# Fitting a nanobody to a Ruegeria acetyltransferase

How does a binder cover a surface that is both oily and charged? This site on the ribosomal-protein-alanine N-acetyltransferase from Ruegeria mixes aromatic and aliphatic side chains with arginines and carboxylates. Burying nonpolar groups is generally favorable, while burying a charge without a partner is costly.

The target sequence: MTPEIMADIHAAAFTQSRPWNAVEFANLMANRFNHTVGDKHSFALIQVIAGEAELITIATHPDYQRRGLARRVMTDWHTKARVLGVSRAFLDVASDNLPAISLYQAFGYTPCATRKGYYRRENCHNVDAIVMECRLSGK

The starting binder, a 117-residue nanobody: QVQLVESGGGLVQSGDSLRLSCTASGRSFDLYDMGWYRQAPGKRRELVADIYIGGRTNYADSVKGRFTISRDNTKDTVYLQMNSLKPEDTAVYYCNAEMPSKGVEYWGKGTQVTVSS

In silico complex, binder last:
């Protein structure tokens, strides 16, 4: 997984916010708390601190969706988090992103908080975030 | 969640320098684009300078060559070095943090900079 591949996927997948470029991904990958998993069509970036993992971003190239890539990436980053000693994972998801919410629910995530107006939308009202969490302990 | 605390503002004379600092608390600083904005009385808040997670900087035309933005990820701090200050630079200066992938942002409470002639 290279910064260039992640930048290509991220730019293709994110149309409502500024995508990160390859230099920015390289800088993020240099941080010892940041971890990436994935392949040429789908990836996740997580941050692991004090036994907790936050899913920072997950992206699948639009041309390769509906092929189980996002589920595989979810499995892979949970596996990596368990190896790193993580007991709790969490994430923020836009309240209107029903496909992502369904994916996370399938992995055992449940809502634990709401952040009103958290996501900015270009030329639209802000969108609430749902904070979701999942226990990873108990191998 | 990120909390931002600015410092370094004050009253100075025209031609003086000031260095503003903004320290972040919370999850890792390196995920955020950082910026300085200012708002003078009766005016809209405007971008002064920003610095992306990759190090790229951008400046308002009115401050180019006089102001320098920098960041220290080991101290979770962004700086604004302000040289050759003018009365027109008088404003409340706000620190801003934005995570591009999520489109979220946080603001500090601001620090007053006053430049007398």
């Amino acid at each position: 997984m290279t910064p260039e591949i992640m930048a290509d996927i991220h730019a293709a997948a994110f149309t409502q916010s500024r995508p990160w470029n390859a230099v920015e991904f390289a800088n993020l990958m240099a941080n010892r708390f940041n971890h990436t998993v994935g392949d040429k069509h789908s990836f996740a970036l997580i941050q692991v601190i004090a036994g907790e993992a936050e899913l920072i971003t997950i992206a699948t190239h639009p041309d390769y969706q509906r092929r189980g890539l996002a589920r595989r990436v979810m499995t892979d980053w949970h596996t990596k988090a368990r190896v790193l000693g993580v007991s709790r994972a969490f994430l923020d998801v836009a309240s209107d992103n029903l496909p992502a919410i369904s994916l996370y629910q399938a992995f055992g995530y449940t809502p634990c908080a709401t952040r009103k107006g958290y996501y900015r939308r270009e030329n639209c009202h802000n969108v609430d975030a749902i904070v979701m969490e999942c226990r990873l302990s108990g191998k | 969640q990120v909390q931002l605390v600015e410092s370094g503002g004050g009253l100075v004379q025209s031609g003086d320098s000031l260095r503003l600092s903004c320290t972040a608390s919370g999850r890792s600083f390196d995920l955020y684009d950082m910026g300085w904005y200012r708002q003078a009385p009766g005016k809209r808040r405007e971008l002064v300078a920003d610095i992306y997670i990759g190090g790229r900087t951008n400046y308002a035309d009115s401050v180019k060559g006089r102001f320098t933005i920098s960041r220290d990820n080991t101290k979770d701090t962004v700086y604004l070095q302000m040289n050759s200050l003018k009365p027109e630079d008088t404003a409340v200066y706000y620190c801003n943090a934005e995570m591009p992938s999520k489109g979220v942002e946080y603001w500090g409470k601001g620090t007053q900079v006053t430049v007398s002639s």

Nothing here is measured: structures and outcomes alike come from computational prediction. Residues are numbered sequentially along each chain, not by an antibody convention. Each trial alters the best design so far, called the template, and is compared with it.

## Trial 1: Position 31

True or false: phenylalanine in place of the binder's Leu31, in CDR1, changes predicted binding very little.

Prediction: False; binding improves. Leucine touches the target's Leu28 and Ile56. Phenylalanine keeps both and reaches target Trp20, Asn34, Leu45 and Gln47, suggesting that the ring fills a partly hydrophobic pocket more completely. The backbone of binder Gly54 also gains a hydrogen bond to target Glu24. This variant becomes the template.

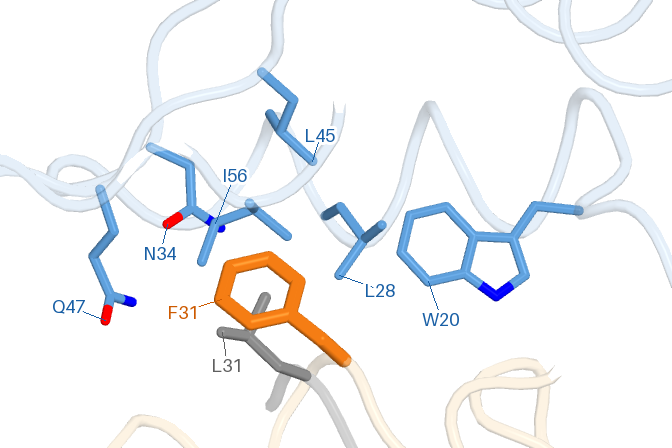
Phenylalanine (orange) in place of binder Leu31 (gray), with target residues including Trp20, Leu28 and Ile56 in blue. These views use one predicted model apiece and draw its polar contacts as dashes; the description keeps to bonds found in a majority of the models.

## Trial 2: Positions 30 and 54

With valine in place of Asp30 in CDR1 and tyrosine in place of Gly54 in CDR2, would the binder be expected to lose grip?

Prediction: Yes, its grip would loosen greatly. In the template, Asp30 hydrogen-bonds to target Asn31 and the Gly54 backbone to target Glu24. The variant cannot be placed reliably, so a lost polar contact or crowding by tyrosine are only guesses at the cause. The template stays.

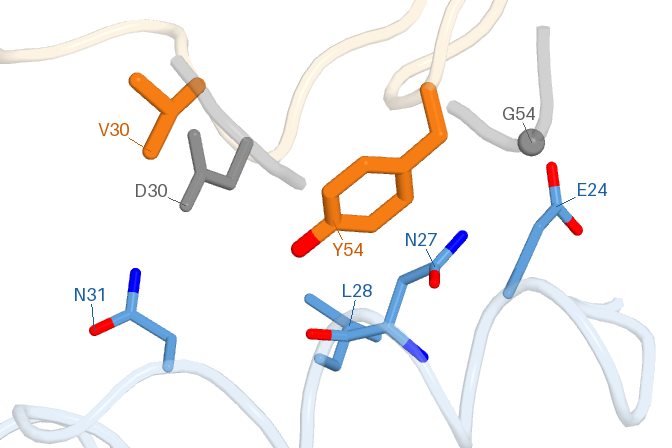
Valine in place of binder Asp30 and tyrosine in place of Gly54, with target Glu24, Asn27, Leu28 and Asn31.

## Trial 3: Position 31

True or false: with tyrosine in place of Phe31, the binder is predicted to hold less tightly than the template.

Prediction: True, it holds less tightly. Tyrosine makes a hydrogen bond to target Glu54 but keeps only Ile56 among phenylalanine's target partners. Accommodating the hydroxyl may draw the ring out of its snug position. Phe31 stays.

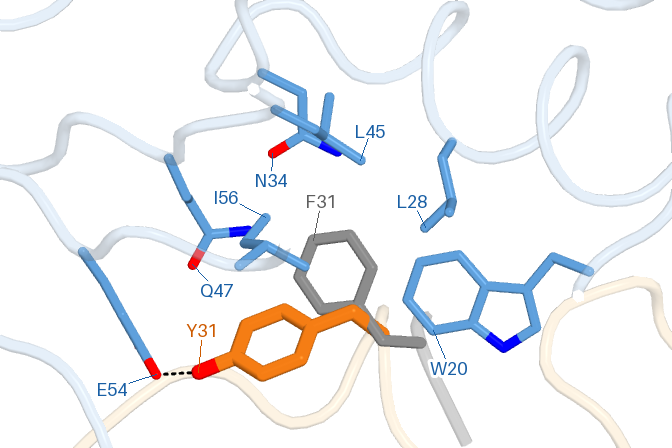
Tyrosine in place of binder Phe31, with target Trp20, Leu28, Glu54 and Ile56.

## Trial 4: Position 104

Does leucine in place of Val104, in CDR3, give the binder better predicted affinity?

Prediction: No, about equal affinity. Valine rests against target Tyr118, and leucine also reaches target Asp92 and Tyr119. Binder Tyr106 meanwhile loses contact with target Arg115, so gains and losses may cancel. Val104 stays.

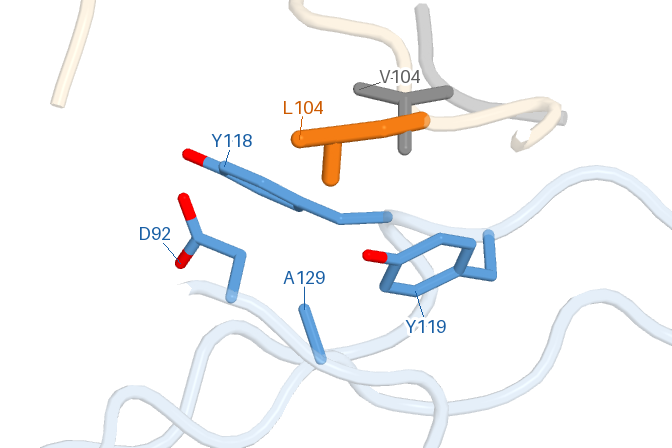
Leucine in place of binder Val104, with target Asp92, Tyr118 and Tyr119.

## Trial 5: Positions 30 and 52

Rate histidine in place of the binder's Asp30, together with glutamate in place of Tyr52 in CDR2: helps, hurts, or neutral?

Prediction: Neutral. Histidine shifts a hydrogen bond from target Asn31 to Asn34. Glutamate keeps tyrosine's contact with target Arg18 and adds a salt bridge to it, but repulsion from nearby target Glu24 may offset that. Neither substitution is kept.

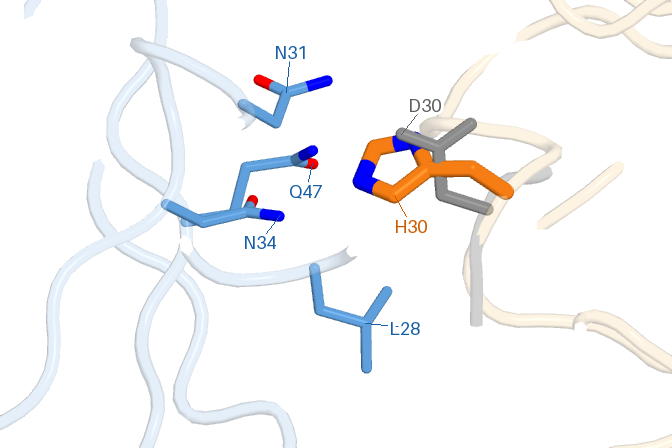
Histidine in place of binder Asp30, with target Leu28, Asn31, Asn34 and Gln47.

## Trial 6: Positions 30 and 101

True or false: glutamine in place of the binder's Asp30, plus tryptophan in place of Ser101 in CDR3, changes predicted binding very little.

Prediction: False; binding improves greatly. Glutamine preserves the hydrogen bond to target Asn31, adds one to Asn34 and touches Leu28. Where serine meets only target Phe14, tryptophan nestles among the target's His10, Phe14, Pro19, Trp20 and Thr57, and its backbone hydrogen-bonds to that of Arg18.

The indole probably fills an aromatic hollow, though the credit cannot be divided between the substitutions. Both enter the template, despite losses that include binder Arg27's salt bridge to target Glu54.

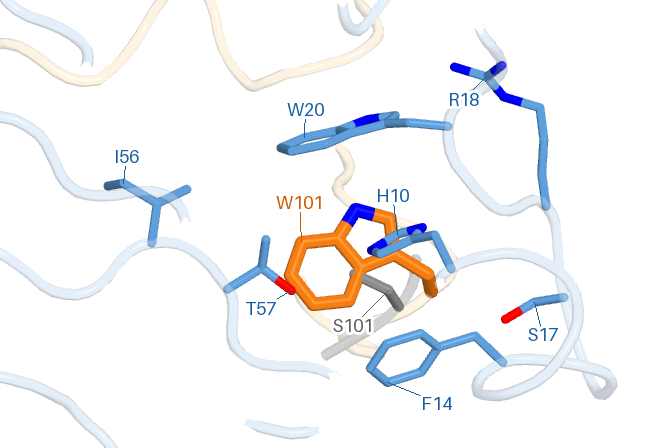
Tryptophan in place of binder Ser101, with target His10, Phe14, Arg18, Trp20 and Thr57.

## Trial 7: Position 103

With leucine in place of Gly103 in CDR3, would the binder be expected to lose grip?

Prediction: Yes, its grip would loosen. The backbone hydrogen bond to target Arg120 survives, and leucine now leans on that residue, while binder Trp101 loses touch with target Pro19. These contacts do not clearly explain the decline. Gly103 stays.

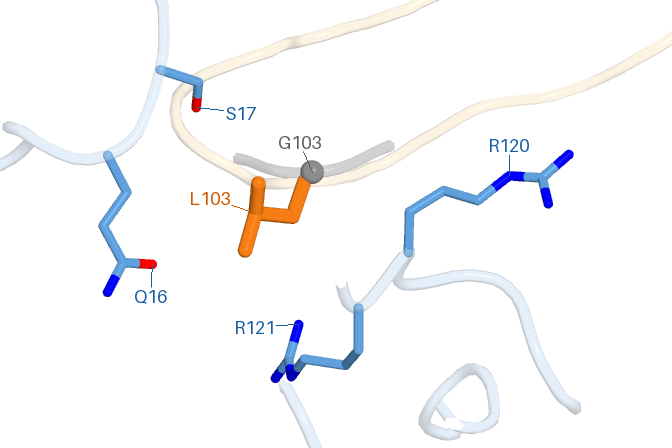
Leucine in place of binder Gly103, with target Ser17, Arg120 and Arg121.

## Trial 8: Positions 52, 100 and 102

True or false: a binder with arginine in place of Tyr52, alanine in place of Pro100 and threonine in place of Lys102 is predicted to hold less tightly.

Prediction: True, far less tightly. In the template, Tyr52 and CDR3's Pro100 lie against target Arg18, while Lys102 forms a salt bridge with target Asp92. The variant's position is too uncertain to read contacts from. Removing that bridge and setting arginine beside arginine are both plausible causes. The template stays.

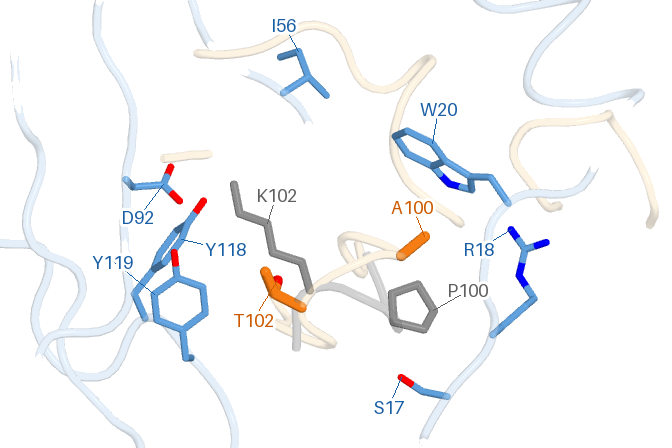
Alanine in place of binder Pro100 and threonine in place of Lys102, overlaid on the template's pose, with target Arg18, Asp92 and Tyr119.

## Trial 9: Position 100

Does serine in place of Pro100 give the binder better predicted affinity?

Prediction: No, about equal affinity. Both residues touch target Arg18. Proline's backbone hydrogen bond to target Ser17 gives way to one from serine to the Arg18 backbone, apparently an even trade. The template is unchanged.

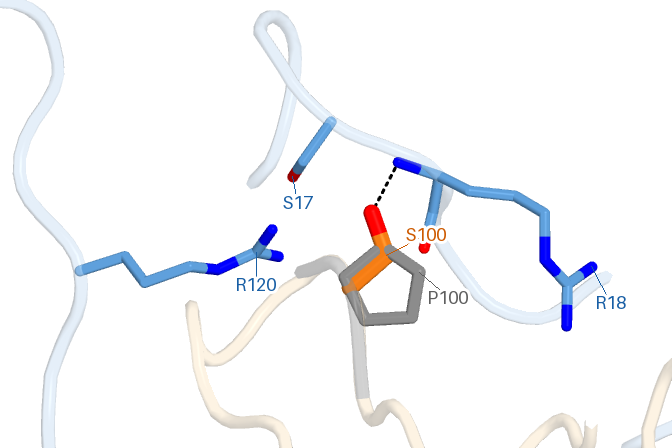
Serine in place of binder Pro100, with target Ser17, Arg18 and Arg120.

## Trial 10: Position 102

Rate glutamate in place of the binder's Lys102: helps, hurts, or neutral?

Prediction: Hurts, severely. Lysine pairs with target Asp92 and lies against Tyr119. No dependable arrangement emerges for the variant, but reversing the charge probably turns attraction into repulsion. Lys102 stays.

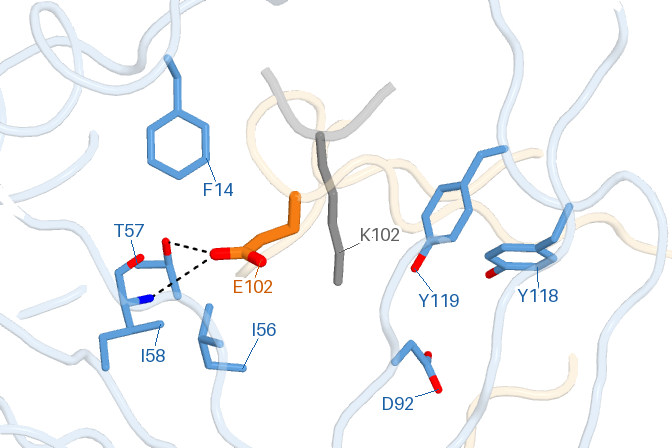
Glutamate in place of binder Lys102, with target Asp92, Tyr118 and Tyr119.

## Trial 11: Positions 100 and 103

True or false: serine in place of the binder's Pro100, with leucine in place of Gly103, changes predicted binding very little.

Prediction: False; binding deteriorates. Serine again bonds to the backbone of target Arg18, and leucine keeps glycine's backbone bond to target Arg120. Since serine alone is neutral and leucine alone is unfavorable, leucine is the likelier cause. Neither is kept.

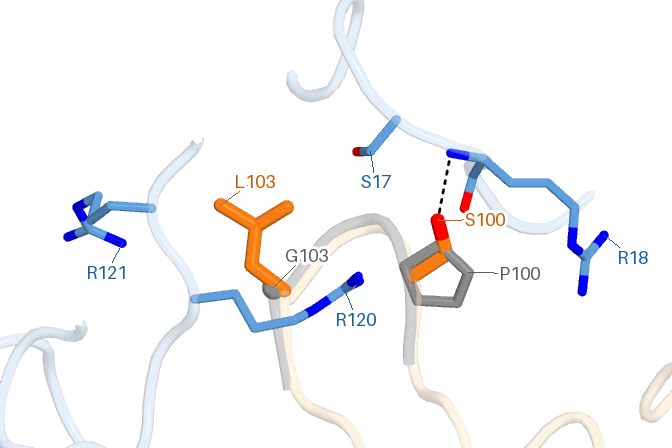
Serine in place of binder Pro100 and leucine in place of Gly103, with target Ser17, Arg18, Arg120 and Arg121.

## Trial 12: Positions 33 and 53

With asparagine in place of Asp33 in CDR1 and proline in place of Ile53 in CDR2, would the binder be expected to lose grip?

Prediction: Yes, its grip would loosen sharply. Asparagine hydrogen-bonds to target Trp20 and removes a negative charge near Glu24, but forfeits the salt bridge to target Arg18. Proline keeps isoleucine's contacts with target Trp20 and Leu28, loses Glu24 and may strain the loop. Either substitution could be responsible, and the template stays.

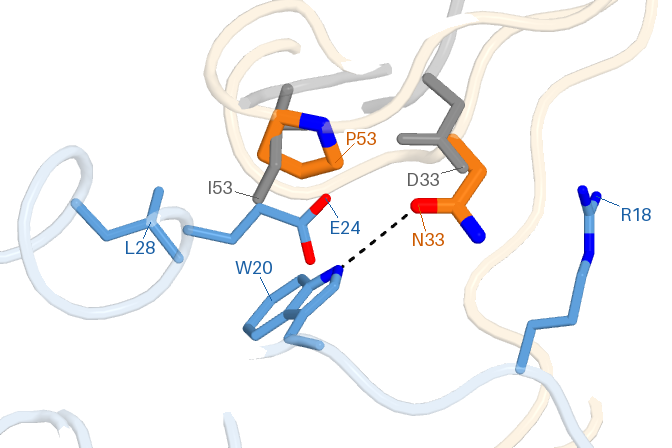
Asparagine in place of binder Asp33 and proline in place of Ile53, with target Arg18, Trp20, Glu24 and Leu28.

## Trial 13: Positions 31, 52 and 106

True or false: a binder with alanine in place of Phe31, threonine in place of Tyr52 and leucine in place of CDR3's Tyr106 is predicted to hold less tightly.

Prediction: True, far less tightly. Of phenylalanine's target partners, alanine retains only Trp20. Threonine still meets target Arg18, and leucine settles against target Tyr118, which tyrosine only grazes. The emptied pocket is the likeliest explanation, though this trial does not isolate it. None is kept.

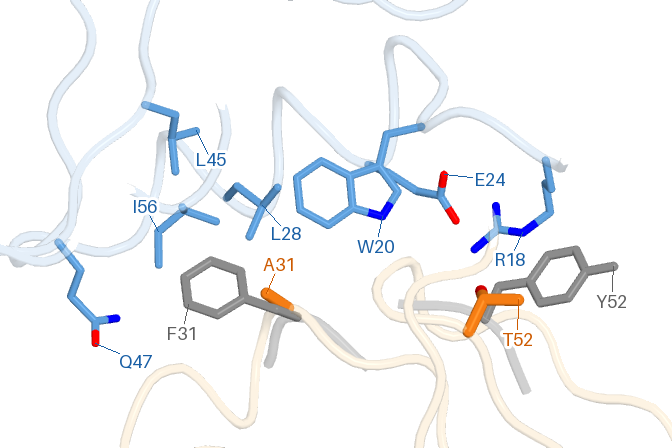
Alanine in place of binder Phe31 and threonine in place of Tyr52, with target Arg18, Trp20, Leu28 and Ile56.

## Trial 14: Positions 100, 103 and 106

Do serine in place of Pro100, glutamine in place of Gly103 and histidine in place of Tyr106 give the binder better predicted affinity?

Prediction: Yes, better affinity. Serine bonds to the backbone of target Arg18 as before. Glutamine keeps the backbone bond to target Arg120 and adds a hydrogen bond to Arg121, while histidine makes fuller contact with target Tyr118 than tyrosine does. An amide may suit this arginine-rich loop better than leucine does, but the gain belongs to the combination. All three enter the template.

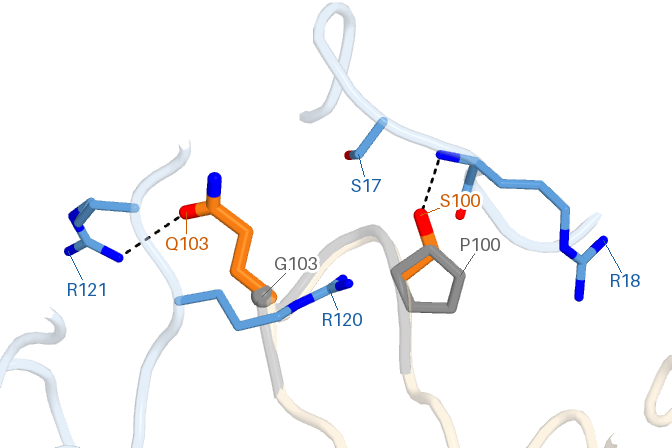
Serine in place of binder Pro100 and glutamine in place of Gly103, with target Ser17, Arg18, Arg120 and Arg121.

## Trial 15: Positions 31 and 53

Rate leucine in place of the binder's Phe31, together with valine in place of Ile53: helps, hurts, or neutral?

Prediction: Hurts, by a wide margin. Leucine keeps target Trp20, Leu28 and Ile56 but loses Asn34 and Gln47. Valine keeps target Glu24 and Leu28 but no longer reaches Trp20. Shrinking both side chains probably leaves gaps over the same hydrophobic patch. The template stays.

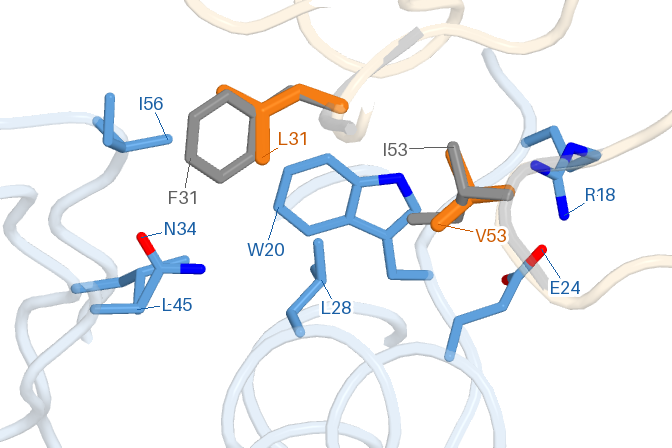
Leucine in place of binder Phe31 and valine in place of Ile53, with target Trp20, Leu28, Asn34 and Ile56.

## What this target wants

The best design is that of trial 14, carrying Gln30, Phe31, Ser100, Trp101, Gln103 and His106. It is predicted to bind far better than the starting nanobody, with a confidently modelled interface.

Its sequence: QVQLVESGGGLVQSGDSLRLSCTASGRSFQFYDMGWYRQAPGKRRELVADIYIGGRTNYADSVKGRFTISRDNTKDTVYLQMNSLKPEDTAVYYCNAEMSWKQVEHWGKGTQVTVSS

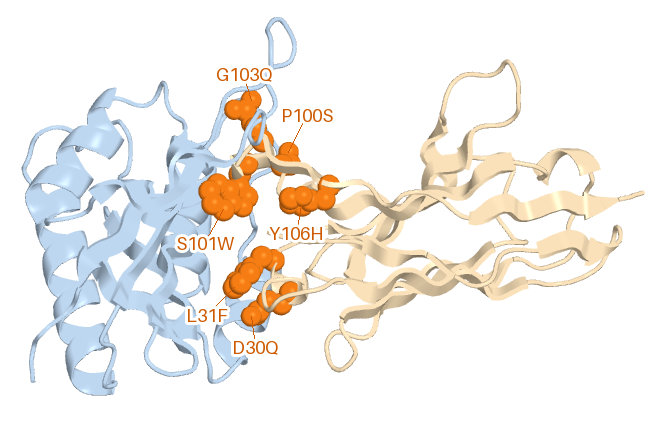
The final complex, with the target pale blue, the binder pale orange and side chains that differ from the start as orange spheres.

The predictions favor two aromatic anchors beside target Trp20: phenylalanine at binder position 31 and tryptophan at 101, with isoleucine at 53 in support. They also favor matched charges, most clearly binder Lys102 opposite target Asp92, and probably binder Asp33 opposite target Arg18. Glutamines at 30 and 103 supply hydrogen bonds to the target's asparagines and its Arg121, respectively. Of these preferences, only Phe31 and Lys102 are tested by single substitutions.

There is room for proline or serine at binder position 100, and valine or leucine at 104. The predictions argue against a smaller side chain or an added hydroxyl at 31, a negative charge at 102 and leucine at 103. They also disfavor the tested pairs that replace binder Ile53 or Gly54.